# Mutating a minibinder against the ribonuclease P protein of Marispirochaeta

The surface this binder covers on the Marispirochaeta ribonuclease P protein component takes in a helix, the neighbouring strands and several arginine-rich loops. The binder has 69 residues, with two helices joined by a long acidic loop.

Target: MRKSPTSLSRDERLRRRGDITSLFAAGKSVSGGALRLVYRSNGSDTSRLLVTLRRKFGTAVERNRARRLVKEAYRIQKSNIRSGYDIGFVVYQKSMSYTETAEAMLSLLKRAGLYEN

Starting binder: QEEDEDVSLEDLIQMLIDFLNIMVAMANGEEDPGDIDEEEYEEKAAETAFEEDYQRLLRRIRRKARAQQ

All structures and binding outcomes here are computed, and none has been measured. Every mutation is in the binder, and each design is built on and compared with the running best, initially the starting binder.

## Design 1: Glu39Leu, Arg60Asp

Loop residue Glu39 has no steady contact. Arg60, in the second helix, hydrogen-bonds to the backbone of target Ala25 and Gly27 and rests against Ala26. Once both mutations are in, binding is expected to fall far below the running best.

No reliable pose emerges. Aspartate cannot donate arginine's hydrogen bonds, a plausible cause, though Glu39Leu may contribute.

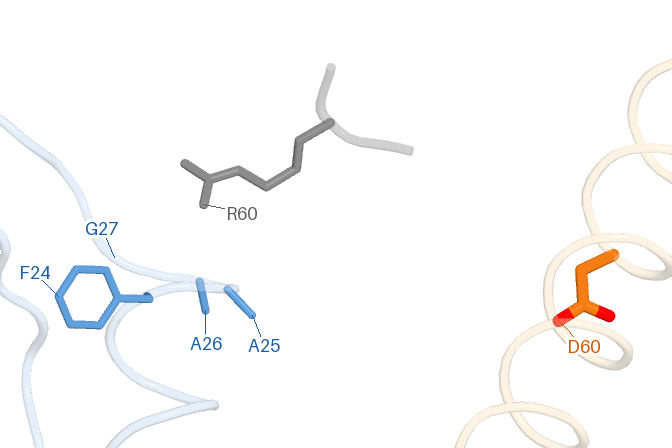
Arg60Asp overlaid on the earlier pose near target Ala25 to Gly27, with the old side chain gray, the new one orange and target residues blue. The close-ups each come from a single predicted structure, whose polar contacts are dashed; the description keeps to bonds found in a majority of the models.

## Design 2: Asp6Asn, Gln14Met, Phe19Tyr, Arg60Met

Asp6 pairs with target Lys28, Gln14 lies against target Arg36 and Tyr92, and Phe19 against target Thr21 and Phe24. Arg60 holds the target backbone. This set in the binder: likely a far poorer binder than the running best.

Its placement is uncertain. Losing a salt bridge and Arg60's hydrogen bonds could explain that, as could adding a hydroxyl to a hydrophobic contact.

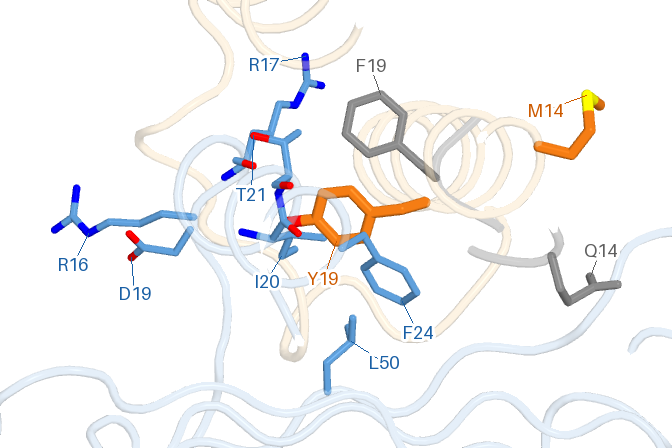
Phe19Tyr and Gln14Met overlaid on the earlier pose, with target Ile20, Thr21 and Phe24.

## Design 3: Asp35Asn, Glu42Gln, Glu43Arg, Asp53Glu

Asp35 grazes target Arg13 and Arg15, Glu43 grazes target Arg17, and Glu42 has no steady partner. Asp53 hydrogen-bonds to target Thr21 and the Ser22 backbone. Binding is examined for this variant, and the predicted result is a loss relative to the running best.

The model cannot place it confidently. Removing negative charge and adding an arginine probably suits this basic surface poorly.

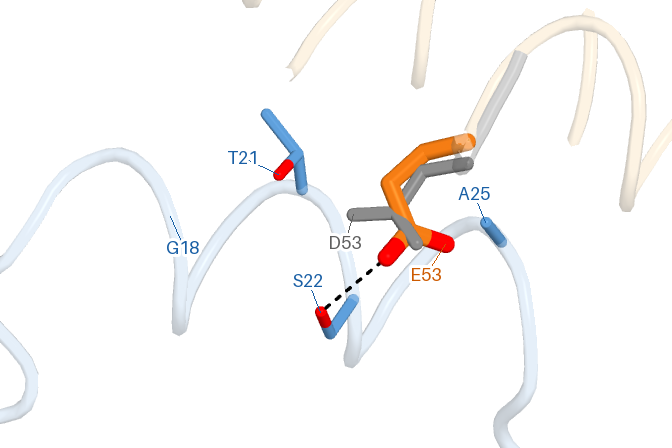
Asp53Glu beside target Thr21, Ser22 and Ala25.

## Design 4: Asn21Asp

Asn21, in the first helix, leans on target Arg55. Against the target, Asn21Asp makes for an essentially unchanged binder in the prediction, so the running best stays.

Asp21 keeps the contact and adds a salt bridge to Arg55. An exposed ion pair may barely repay the cost of shedding water.

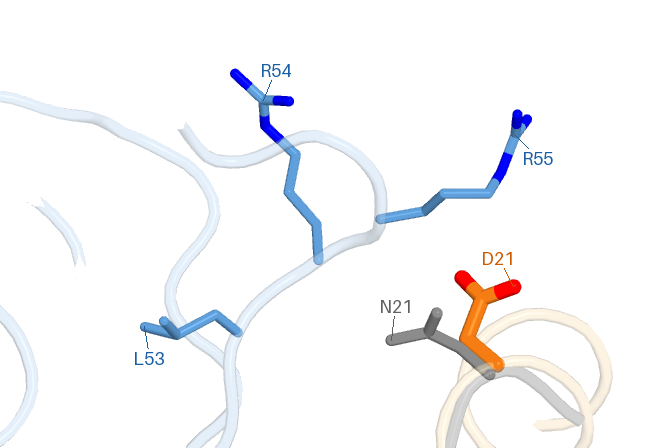
Asn21Asp beside target Arg54 and Arg55.

## Design 5: Asp6Ser, Asp11His, Pro33Asn, Ala49Asp

Asp6 and Asp11 form salt bridges with target Lys28 and Arg36, respectively. Pro33 brushes target Val51, Thr52, Arg67 and Lys71, while Ala49 has no steady contact. Predicted binding after these mutations is weaker.

There is no dependable pose to inspect. The removed salt bridges are suspects, as is a floppier loop without proline.

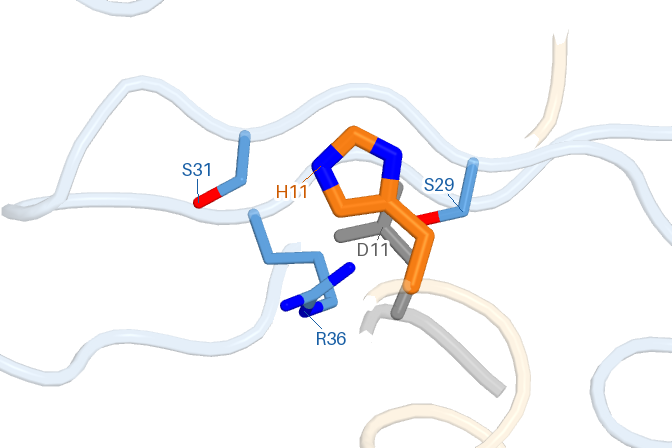
Asp11His near target Ser29, Ser31 and Arg36.

## Design 6: Asn21Asp, Asp53Ala

Asn21 touches target Arg55, and Asp53 hydrogen-bonds to the target helix at Thr21 and Ser22. With this pair, binding is expected to stay about level with the running best, which is retained.

Asp21 still touches Arg55, Ala53 sits against Thr21, and binder Arg56 gains contact with target Ala25. Asp53's hydrogen bonds therefore look dispensable.

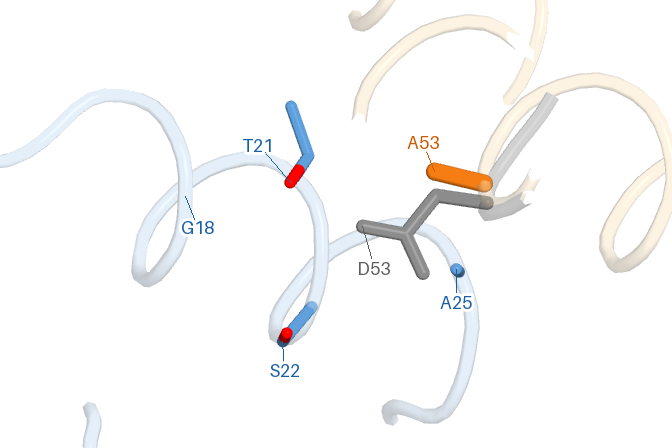
Asp53Ala beside target Thr21, Ser22 and Ala25.

## Design 7: Val7Ile, Glu40Asp

Val7 rests on target Lys28, while loop residue Glu40 has no steady partner. This pair in the binder: likely a better binder than the running best, and both mutations carry forward.

Ile7 only skims target Ser29, but Asp40 now meets target Arg16. The shorter acid may seat the loop closer to the arginines, although neither mutation is tested alone.

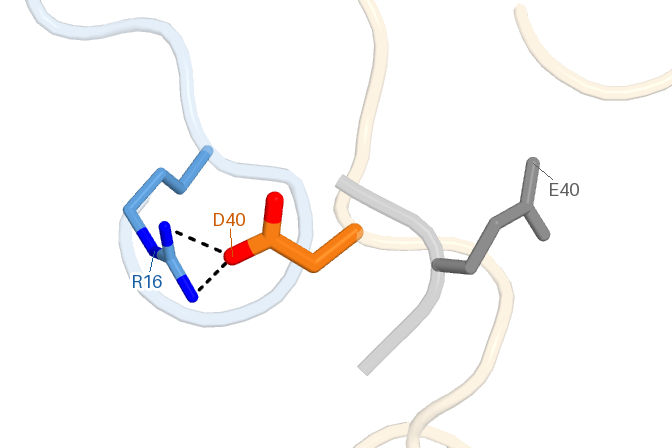
Glu40Asp beside target Arg16.

## Design 8: Ala49Asp

Ala49, in the second helix, makes no lasting contact. For Ala49Asp, the computed result is a gain in binding over the running best, and it is kept.

Asp49 has no steady partner either, so contacts do not explain the gain. Longer-range attraction to the basic target is possible. The same mutation was part of design 5, a reminder that a group's outcome says little about each member.

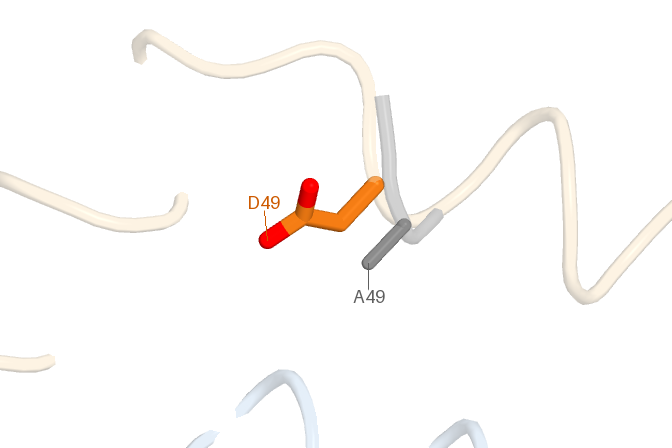
Ala49Asp, with no target residue close enough to draw.

## Design 9: Asn21Asp, Gly34Asp

Asn21 lies against target Arg55, and loop residue Gly34 has no steady contact. Against the target, this pair makes for a better predicted binder and becomes the running best.

Asp21 hydrogen-bonds to the Arg55 backbone, and Asp34 just reaches target Arg13 and Lys71. Binder Asp32 gains contact with target Arg67, while binder Asp35 loses a salt bridge to Arg13. Since Asn21Asp was neutral earlier, Gly34Asp is the likelier contributor, though the background has changed.

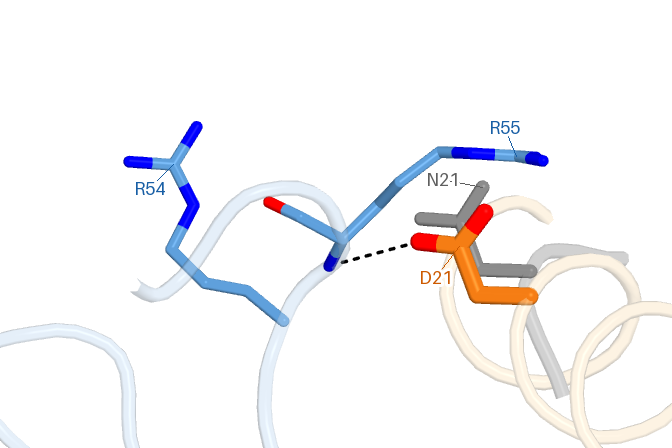
Asn21Asp beside target Arg54 and Arg55.

## Design 10: Glu38Leu

Glu38 sits in the loop without a steady partner. Binding after Glu38Leu is predicted to be weaker.

Leu38 merely grazes target Arg17, and binder Asp32 loses its salt bridge to target Lys71. Even an unpaired acid may help position the loop against a positive surface.

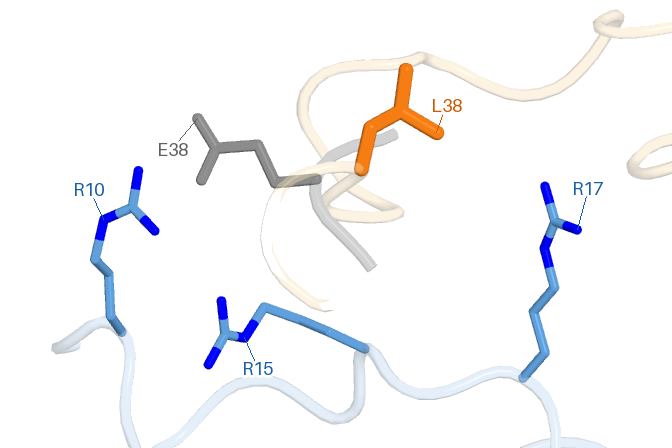
Glu38Leu near target Arg10, Arg15 and Arg17.

## Design 11: Met26Tyr, Ile36Val

Met26, in the first helix, contacts target Arg17 and Ile20, while Ile36 lightly touches target Arg15. Once both are mutated, binding is expected to stay roughly level, and neither change is kept.

Tyr26 retains Arg17 but not Ile20, Val36 has no steady contact, and binder Val24 picks up target Arg55. These small changes may cancel.

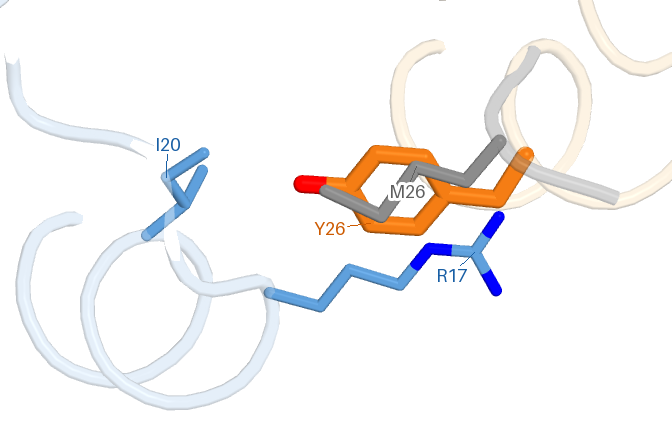
Met26Tyr beside target Arg17 and Ile20.

## Design 12: Phe19Leu, Met26Tyr, Asp35Asn, Asp53Ala

Phe19 contacts target Thr21 and Phe24, and Met26 target Arg17 and Ile20. Asp35 loosely borders target residues including Leu14 and Leu50, and Asp53 hydrogen-bonds to target Thr21 and Ser22. This set in the binder: likely a better binder than the running best, so all four carry forward.

Leu19 keeps phenylalanine's partners, Tyr26 keeps Arg17, and Ala53 keeps Thr21. Asn35 hydrogen-bonds to the backbone of target Leu14 and Leu49 and nestles against Leu50. Binder Asp34 gains a salt bridge to target Arg13, while binder Phe50 leaves Arg17. An amide can donate hydrogen bonds where aspartate cannot, which makes Asn35 an attractive explanation, but it is not isolated.

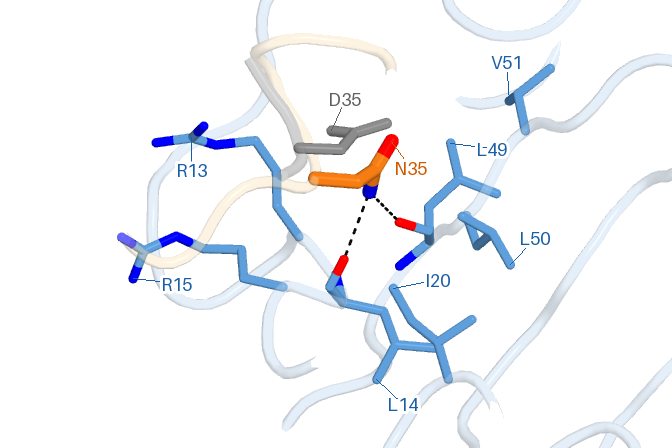
Asp35Asn among target Leu14, Leu49 and Leu50.

## Design 13: Glu31Met, Ile61Val

Loop residue Glu31 forms a salt bridge with target Arg17, and Ile61, in the second helix, has no steady contact. The predicted result for this pair is a gain in binding over the running best, and both are kept.

Met31 only brushes target Ile20, and Val61 still has no partner. Arg17 now pairs with binder Asp49 and touches binder Phe50, while binder Asp37 gains a backbone hydrogen bond with target Arg15. Removing Glu31 may free Arg17 for a more favorable arrangement.

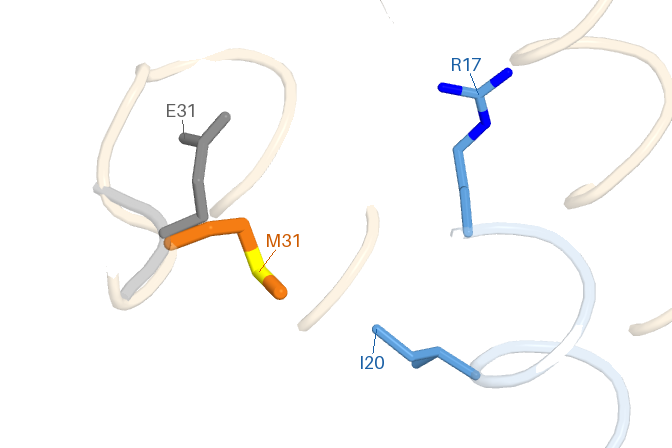
Glu31Met near target Arg17 and Ile20.

## Design 14: Ile22Val, Tyr41Leu

Ile22, in the first helix, fits against target Ile20, Phe24 and Thr52. Loop residue Tyr41 has no steady target contact. Against the target, this pair makes for a much worse predicted binder.

Val22 no longer reaches Ile20, and Leu41 finds no partner. Binder Glu38 loses a salt bridge to target Arg15, and binder Arg56 leaves target Ala26. Valine may underfill the hydrophobic patch, or Tyr41 may have supported the loop's shape.

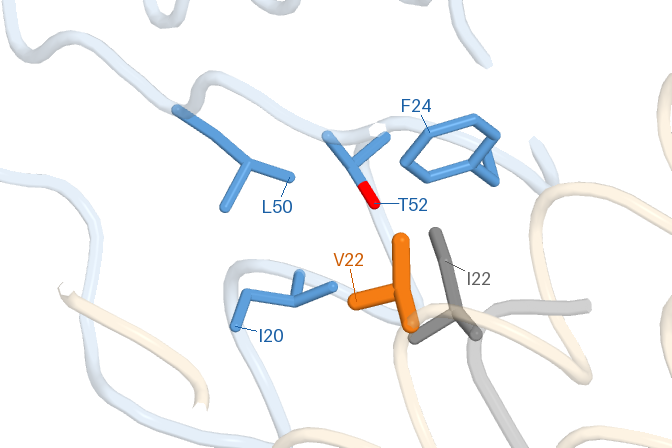
Ile22Val among target Ile20, Phe24, Leu50 and Thr52.

## Design 15: Asp11Met, Asp21Gln

Asp11 forms a salt bridge with target Arg36, and Asp21 hydrogen-bonds to the backbone of target Arg55. Modelled binding after these mutations is far weaker.

No convincing pose results. Neutral asparagine was tolerated at position 21, so suspicion falls on the lost Arg36 pairing or on glutamine's extra length.

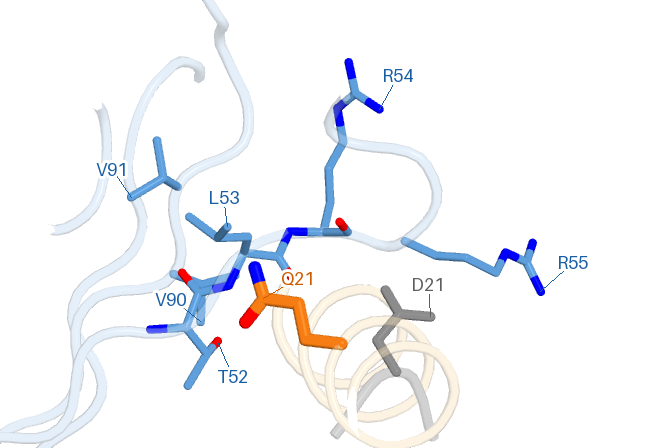
Asp21Gln overlaid on the earlier pose near target Arg54 and Arg55.

## Design 16: Gln14Asn, Ile22Val, Glu30Asp, Ala46Pro

Gln14 contacts target Arg36 and Tyr92, and Ile22 the hydrophobic patch around target Phe24. Glu30's backbone hydrogen-bonds to target Arg67, and Ala46 touches target Arg17. Once all four are mutated, binding is expected to drop sharply.

The pose is unresolved. Three side chains get shorter and proline may distort the second helix, so there are several possible causes.

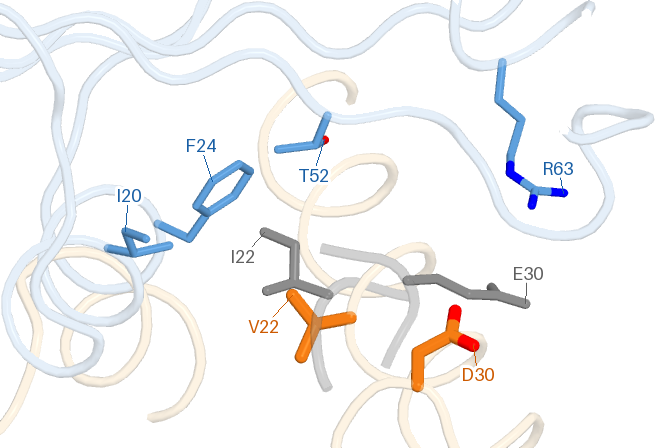
Ile22Val and Glu30Asp overlaid on the earlier pose, with target Ile20, Phe24, Thr52 and Arg63.

## Design 17: Ala27Leu, Ile36Val

Ala27, in the first helix, has no steady contact, and Ile36 hydrogen-bonds through its backbone to target Arg15. This pair in the binder: likely on par with the running best, which stays.

Leu27 finds no partner, Val36 keeps the backbone bond, and binder Tyr26 adds a hydrogen bond to target Arg17. Neither side chain appears to matter much to the interface.

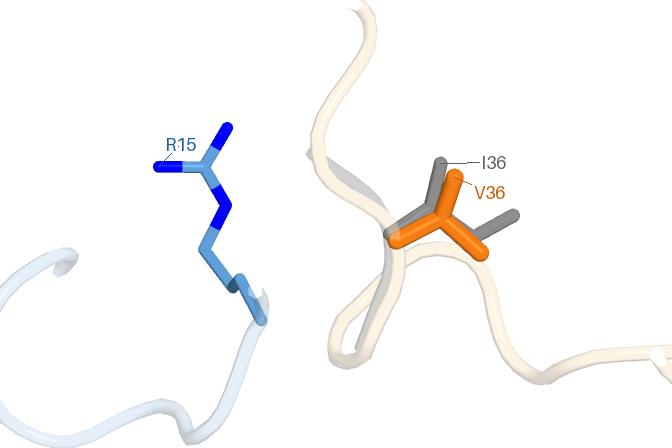
Ile36Val beside target Arg15.

## Design 18: Leu19Asp, Tyr26Trp, Asp40Asn, Arg56Glu

Leu19 lies against target Thr21 and Phe24. Tyr26 and Asp40 both engage target Arg17, and Arg56 touches target Ala25 and Ala26, close to the like-charged target Arg40. The computed result for this variant is a large loss in binding relative to the running best.

It cannot be placed with confidence. Burying aspartate against Phe24 is probably costly, and could outweigh any relief of repulsion at position 56, though the other mutations may share the blame.

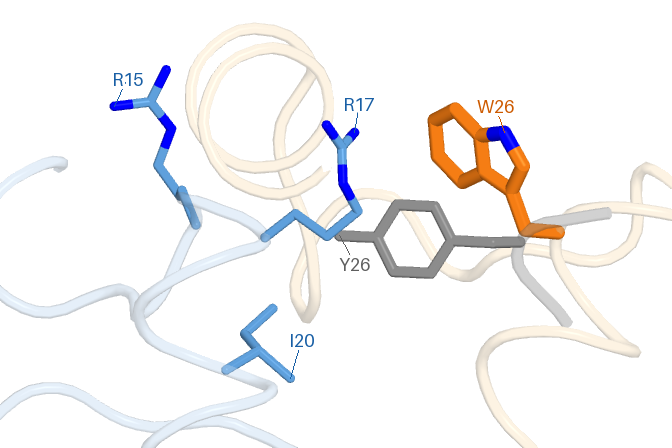
Tyr26Trp overlaid on the earlier pose near target Arg15, Arg17 and Ile20.

## What the target wants

Design 13 is the overall best, with a confidently modelled interface and far better predicted binding than the start. It carries Val7Ile, Phe19Leu, Asn21Asp, Met26Tyr, Glu31Met, Gly34Asp, Asp35Asn, Glu40Asp, Ala49Asp, Asp53Ala and Ile61Val.

Final binder: QEEDEDISLEDLIQMLIDLLDIMVAYANGEMDPDNIDEEDYEEKAAETDFEEAYQRLLRRVRRKARAQQ

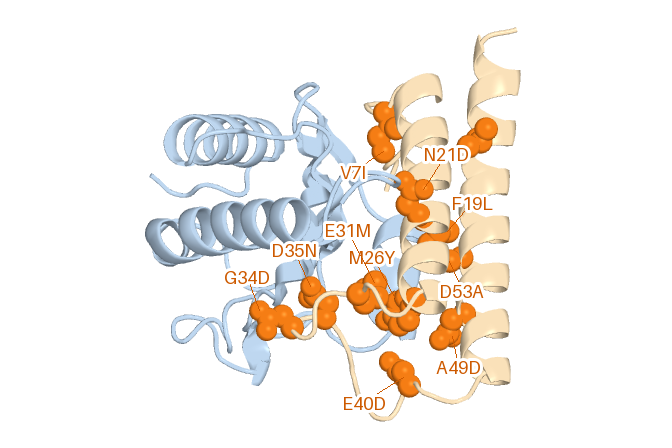
The final complex, with the target pale blue, the binder pale orange and side chains that differ from the start as orange spheres.

The predictions favor a hydrophobic centre, with binder Met15, Leu19 and Ile22 covering target Phe24. Around it they favor acids: binder Asp11 and Asp18 for target Arg36, Asp32 and Asp34 for target Lys71 and Arg13, Asp37 and Glu38 for target Arg15, and Asp40 and Asp49 around target Arg17.

Acid is not favored everywhere. The best design gives up Glu31, needs only alanine at position 53, and uses Asn35 and Arg60 to hydrogen-bond to the target backbone.

The predictions argue against making Glu38 hydrophobic. They also suggest avoiding a charge at binder position 19, a smaller residue at 22, and replacement of Asp11, Gln14 or Arg60, although those warnings all come from combined mutations.